Substitutions in a minibinder against an actinomycete septum formation-related protein

A tyrosine on a short helix marked this site on the target, a septum formation-related domain-containing protein from Actinomycetes (the sequence may represent one domain). Around it lay leucines, a tryptophan-bearing strand and several acidic side chains. All structures and binding effects described here, however plausible, were computed rather than measured.

Target sequence: MSDGETNESAVVPCSEPHGYEVYHEFELADGEFPGSEAIQEEVLDKCVPEFGTFVGLAYEESSLDLTWYEPTQESWDSGNDRLVQCLVLDPAGDVEGSLEGAAR

Starting binder, 78 residues: SKLNPSSLIILLYILKKLQETGDVEELQETLSKLYPKFPDVFSEVLKDDGDFDIEKLSKEEFKEIIEKLIKYVKKILQ

Structure prediction before any mutation:
């Protein structure tokens, strides 16, 4: 089930067909905007291992894919946006229900 | 916030982590799993290697392949 706390919602309830499912969330440390490369590194360090926990297979073993939402400079400064959402998806198309434990 | 679209960014991340390992079994296992997930990348990097057998590579040969993969993926991502 996706939660609706993001300012730029791109997710829908898991009970409906959907392209993405949020499987992990965290906030980047408050302070200066870290820059795209630093954000990307922290995101991958957290989202890739958590994918394995959620799906039941490591990313490299799975037929599923991973993406994420991250703050921009603008949303950071103007919206106080610190949120990262790790998203799992099926490249074959929209999914009904959760991919938790899908092990594929 | 923005959506980040590239599986190649994730591949690069995994390859860089793999580059740091000293365990040949981990290198073999992970590369064997990545190959079917990114077949076009592996095919391009390995196209000139003839009789490639991932089960028979030395640690040094794995490291060379990882360096080639990283270089190629960075080239695509630029």
């Amino acid at each position: 089930m996706s939660d609706g706390e993001t300012n730029e919602s791109a997710v829908v309830p898991c009970s409906e067909p959907h392209g993405y499912e949020v499987y992990h969330e965290f906030e980047l440390a408050d302070g200066e905007f870290p820059g795209s490369e630093a954000i990307q590194e922290e995101v991958l360090d957290k989202c890739v291992p958590e994918f394995g926990t959620f799906v039941g297979l490591a990313y490299e073993e799975s037929s599923l894919d991973l993406t994420w939402y991250e703050p921009t400079q603008e949303s950071w400064d103007s919206g106080n946006d610190r949120l990262v959402q790790c998203l799992v998806l099926d490249p074959a198309g929209d999914v009904e229900g959760s991919l938790e434990g899908a092990a594929r | 916030s923005k959506l980040n679209p590239s599986s190649l960014i994730i591949l690069l991340y995994i390859l860089k982590k793999l580059q740091e390992t000293g365990d040949v079994e981990e290198l073999q296992e992970t590369l064997s799993k990545l190959y079917p997930k990114f077949p076009d990348v592996f095919s391009e990097v390995l196209k000139d290697d003839g009789d490639f057998d991932i089960e028979k590579l030395s640690k040094e040969e794995f490291k060379e392949i990882i360096e080639k993969l990283i270089k190629y993926v960075k080239k695509i991502l630029q």

The binder's N-terminal loop ran along the target strand containing W68, its first helix covered target L44, Y59 and L66, and its second helix met target E60 and E61. Each round was compared with the baseline, the best design up to that point. Substitutions always refer to the binder.

1. K2→A/I10→L. Loop residue K2 had touched target E70 and T72, and I10, in the first helix, target Y59, L66 and W68. The variant ranked far lower. A2 kept the backbone hydrogen bond to E70, and L10 kept isoleucine's partners, but binder Y13 lost target D45. Leucine's different branching may have disturbed the helix's seating, though the substitutions were not separated.

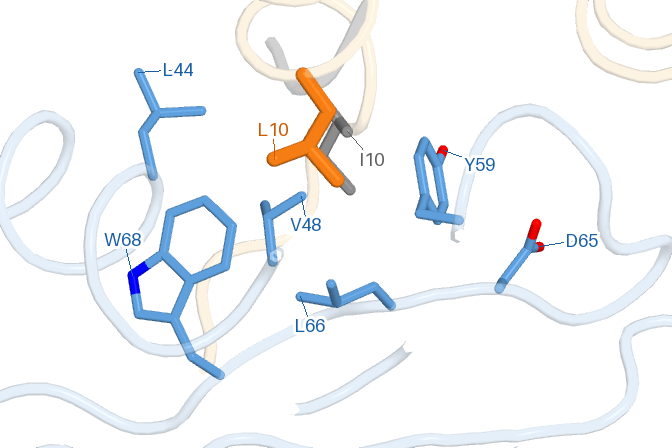
I10→L near target Y59, L66 and W68, with the old side chain gray, the new one orange and target residues blue. Dashes in these pictures mark polar contacts in a single prediction; some don't hold up in repeat predictions, and the text doesn't count them.

2. K33→E/L34→M. In the second helix, K33 had formed a salt bridge with target E61, and L34 had rested against target E60. This pair ranked lower. E33 hydrogen-bonded to the target's S63 backbone, M34 moved to target Y59, and binder Y13 again lost D45. The rearranged helix contacts may have cost more than they gained.

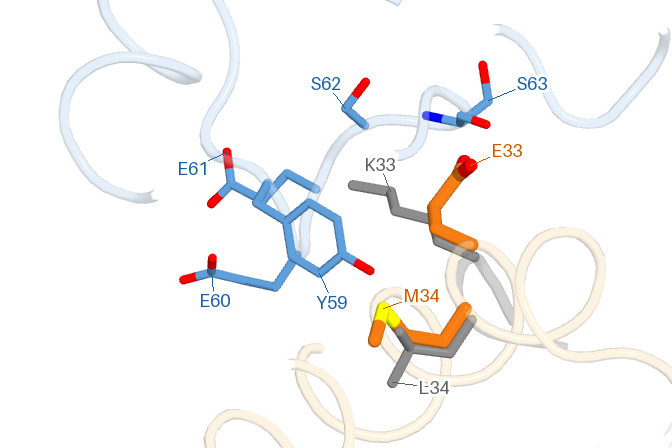
K33→E/L34→M near target Y59, E60, E61 and S63, with the old binder laid onto the new pose.

3. I10→E/K37→P. I10 had occupied the hydrophobic patch, while K37, in the second helix, had hydrogen-bonded to the backbone of target Y59, S62 and L64. The ranking fell steeply, and no reliable pose emerged. Either change could have sufficed: glutamate brought charge to a nonpolar surface, and proline could not donate lysine's hydrogen bonds.

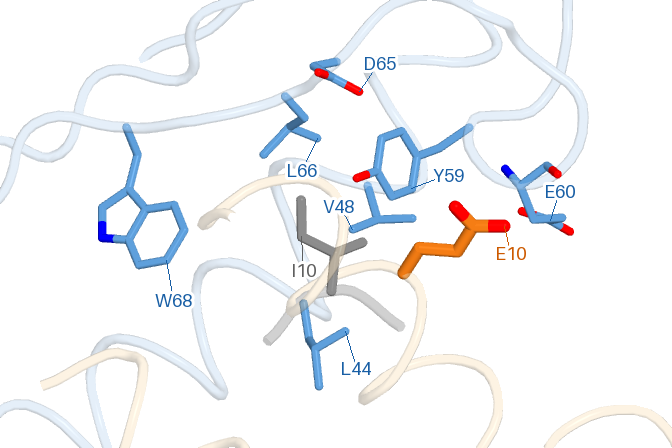
I10→E near target L44, Y59, L66 and W68.

4. S1→K/L34→T. Terminal S1 had made backbone hydrogen bonds to target S75 and D81; L34 had contacted target E60. The design ranked lower. K1 gained a salt bridge with D81 and reached target Y69 and L83, but T34 only grazed E60. New contacts at a flexible terminus possibly failed to offset the thinner packing.

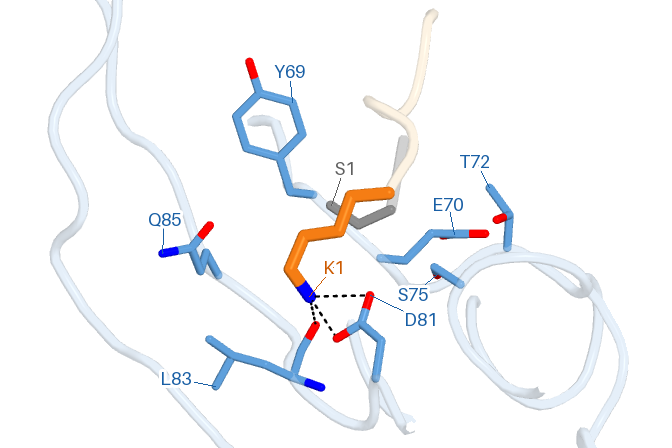
S1→K near target Y69, S75, D81 and L83.

5. K2→V/K33→E. K2 had lain against target E70 and T72, and K33 had paired with target E61. The ranking was essentially unchanged. V2 preserved the backbone bond to E70, while E33 sat beside the like-charged E60 and E61. Neither lysine appeared essential, which cast suspicion on L10 in round 1 and M34 in round 2.

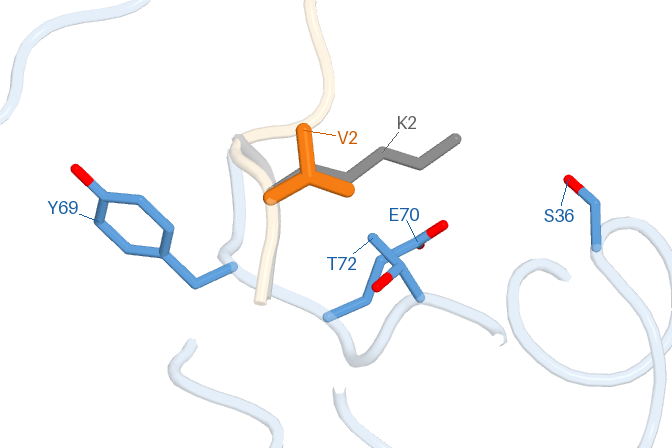
K2→V near target E70 and T72.

6. N4→L/S7→N. Loop residue N4 had hydrogen-bonded to target T67 and W68, and S7, in the first helix, to target D65. The result ranked level with the baseline. L4 made no lasting contact and N7 only brushed target Y59, but binder S6 picked up target T67 and the L66 backbone, perhaps compensating.

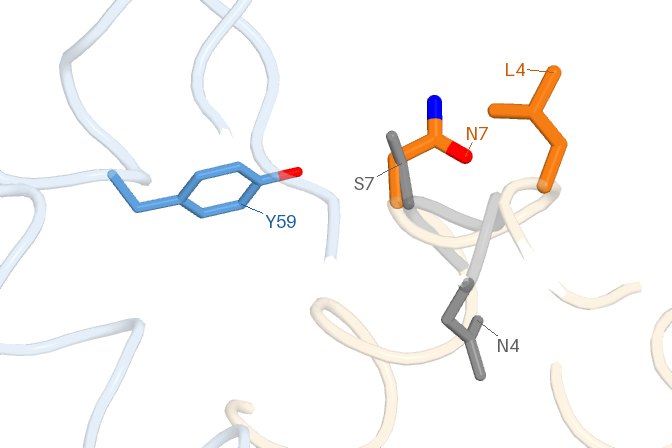
N4→L/S7→N near target Y59, with the old binder laid onto the new pose.

7. K37→D/F38→Y. K37 had bonded to the target backbone at Y59, S62 and L64, and F38, in the following loop, had touched Y59. The variant ranked much lower, with no dependable placement on the target. Aspartate, short and negative, was probably unsuited to backbone carbonyls in acidic surroundings, although the tyrosine may have contributed.

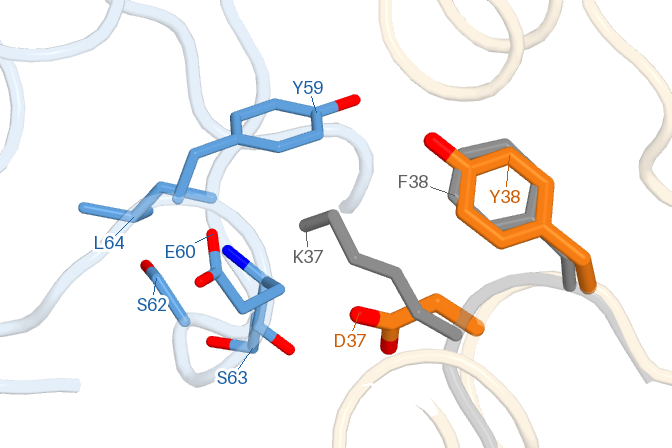
K37→D/F38→Y near target Y59, S62 and L64, with the variant laid onto the earlier design's pose.

8. K17→I/L34→F. K17, in the first helix, had formed a salt bridge with target D45, and L34 had met target E60. A far lower ranking followed. F34 contacted both Y59 and E60, but I17 made no stable contact, and binder Y13 also let go of D45. Losing that aspartate, crowding by the ring, or both could have been responsible.

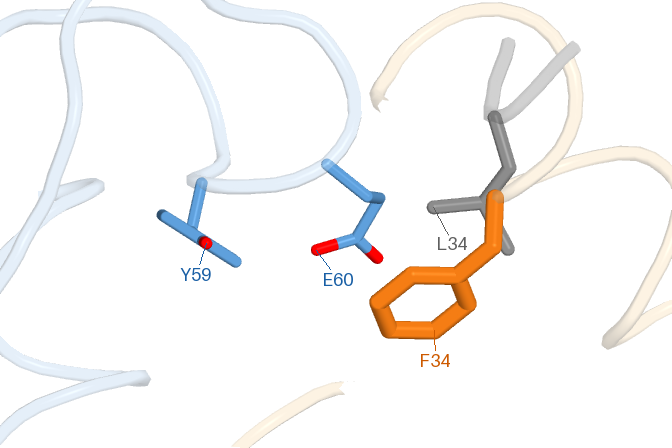
L34→F near target Y59 and E60.

9. I10→R/K33→N. I10 had covered target Y59, L66 and W68; K33 had touched target E60 and E61. This combination ranked far lower. The pose shifted, N33 came away from the target, and R10 reached target D65 and the backbone groups that binder K37 had bound. These polar bonds apparently could not replace hydrophobic packing.

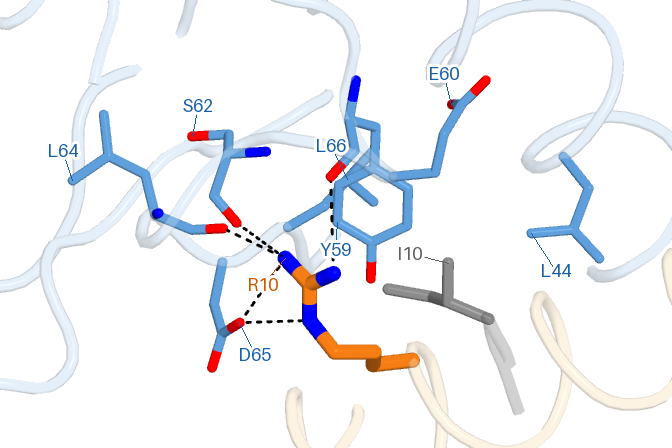
I10→R near target Y59, S62, L64 and D65.

10. I10→V/K33→S. The outgoing I10 had contacted target Y59, L66 and W68, and K33 had been bridged to target E61. The variant ranked higher and became the baseline. V10 touched target L44, Y59 and L66. S33 stayed against E61, and binder E29 no longer lay close to that like charge. A smaller β-branched side chain may have fitted better, or repulsion may have eased; neither substitution was tested alone.

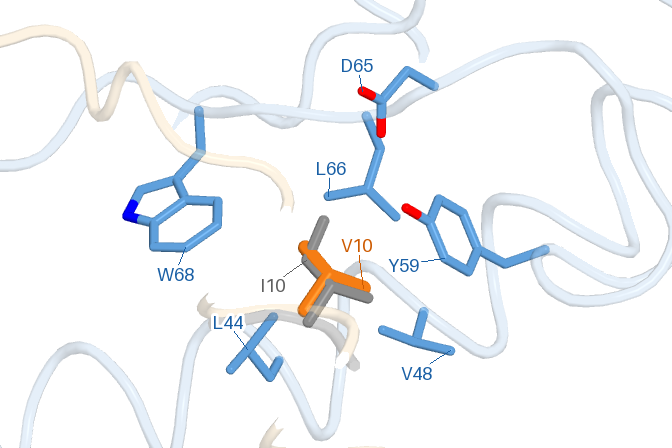
I10→V near target L44, Y59, L66 and W68.

11. P5→W/L34→Y. P5, at the start of the first helix, had only skimmed target T67, while L34 had adjoined target E60. The pair ranked well below the new baseline. W5 found no lasting partner, Y34 touched Y59 and E60, and the pose moved, breaking binder K2's backbone bond to target E70. As in round 8, a ring at position 34 may have been too bulky, though losing proline could also have mattered.

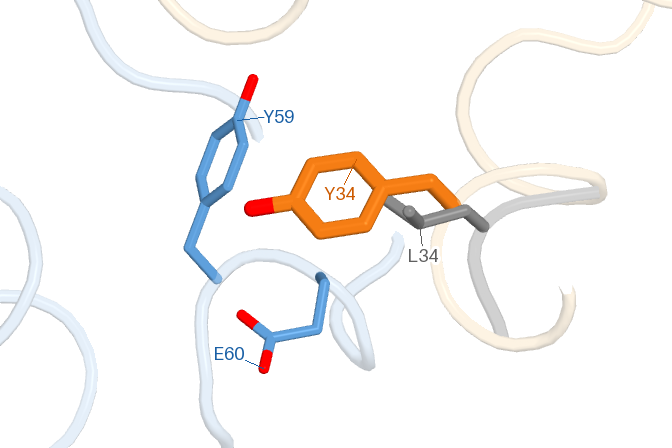
L34→Y near target Y59 and E60.

12. L3→W/V10→A. Loop residue L3 had nestled against target Y20, T67 and Y69, and V10 against target L44, Y59 and L66. The ranking dropped sharply. In a shifted pose, W3 had no persistent contact and A10 retained only Y59. Tryptophan was plausibly too large for its place, and alanine too small.

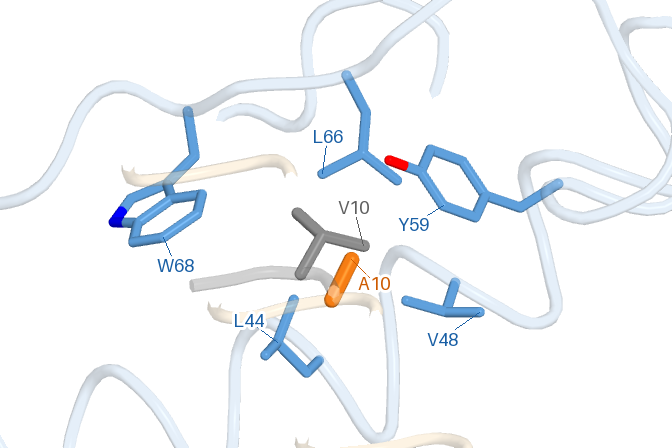
V10→A near target L44, Y59 and L66.

13. T30→G/K37→R. In the second helix, T30 had grazed target E60, and K37 had bonded to the backbone of target Y59, S62 and L64. The design ranked lower. R37 kept similar bonds and added a salt bridge with target D65, but G30 made no lasting contact and binder V10 lost target L44. The larger cation may have displaced the binder, or glycine may have loosened the helix.

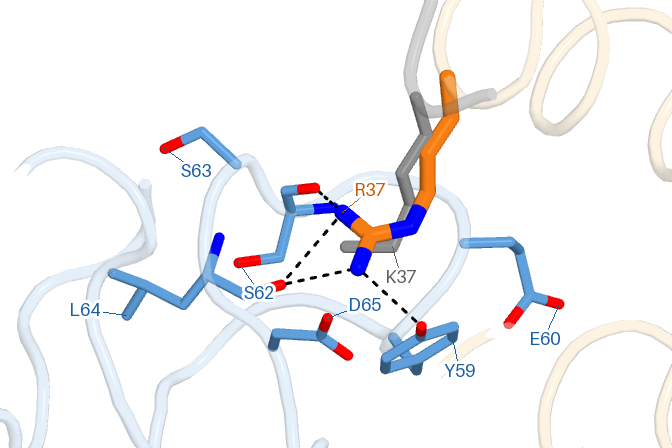
K37→R near target Y59, S62, L64 and D65.

14. I9→M/D51→S. I9, in the first helix, had touched target Q40 and W68; loop residue D51 had no steady partner on the target. This variant ranked higher and replaced the baseline. M9 kept both partners and S51 remained uninvolved, while binder S6 gained W68 and binder S7 bonded to target D65. Flexible methionine may have let the helix settle, or removing a negative charge may have suited the acidic target; the contacts did not decide between these.

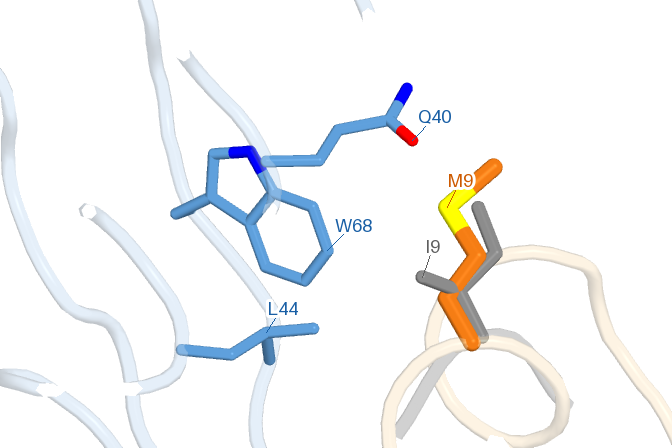
I9→M near target Q40, L44 and W68.

15. S6→P/T30→I. S6, early in the first helix, had lain against target T67 and W68, and T30 had lightly touched target E60. Together the substitutions ranked lower. I30 met E60 more fully, but P6 kept only T67, and binder V10 lost target L44. A second proline directly after binder P5 may have constrained the helix's start.

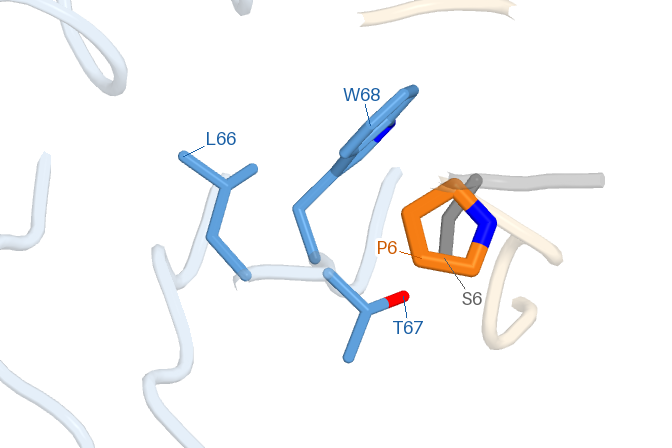
S6→P near target L66, T67 and W68.

16. S6→P/V41→I. S6 had contacted target T67 and W68, whereas V41, in the third helix, had no regular target contact. The variant ranked below the baseline. P6 retained both partners and I41 gained none, while binder F38 lost target Y59. Proline was the common factor with round 15, although its own contacts did not explain the decline.

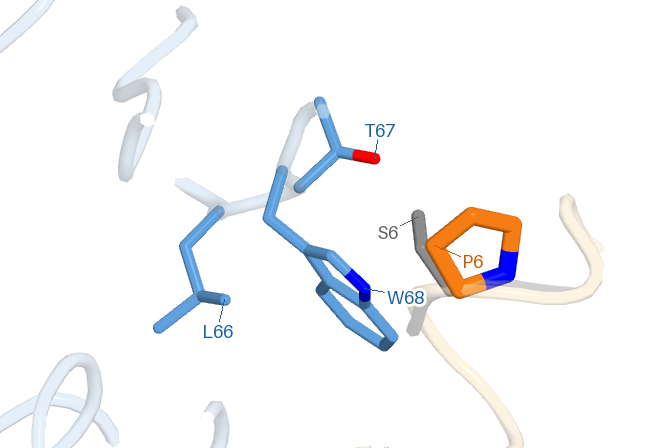
S6→P beside target T67 and W68.

The best design came from round 14 and carried I9→M/I10→V/K33→S/D51→S. It ranked higher than the starting binder, and its interface was predicted with confidence.

Final binder: SKLNPSSLMVLLYILKKLQETGDVEELQETLSSLYPKFPDVFSEVLKDDGSFDIEKLSKEEFKEIIEKLIKYVKKILQ

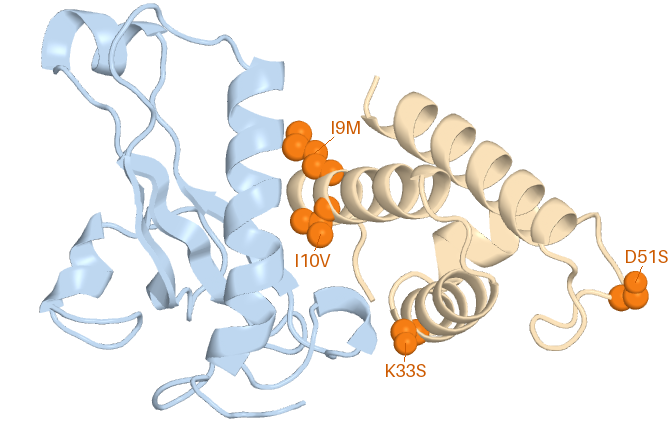
The whole final complex, with the target pale blue, the binder pale orange and side chains that differ from the start shown as orange spheres.

Because substitutions came in pairs, preferences at single positions remained inferences. The predictions favored a compact, β-branched hydrophobic residue at binder position 10, facing target L44, Y59 and L66, with I14 and F38 also against Y59 and methionine at position 9 against target Q40 and W68. They favored lysine at 37 for the backbone of target Y59, S62 and L64, leucine at 34 beside target E60, and retaining Y13 and K17 at target D45. Serine suited positions 6 and 33, and positions 2, 4 and 7 tolerated change. The predictions argued against charge, leucine or alanine at 10, aromatic rings at 34, tryptophan at 3 or 5, proline at 6, and replacing K37. Extra salt bridges to this acidic target did not by themselves bring better predicted binding.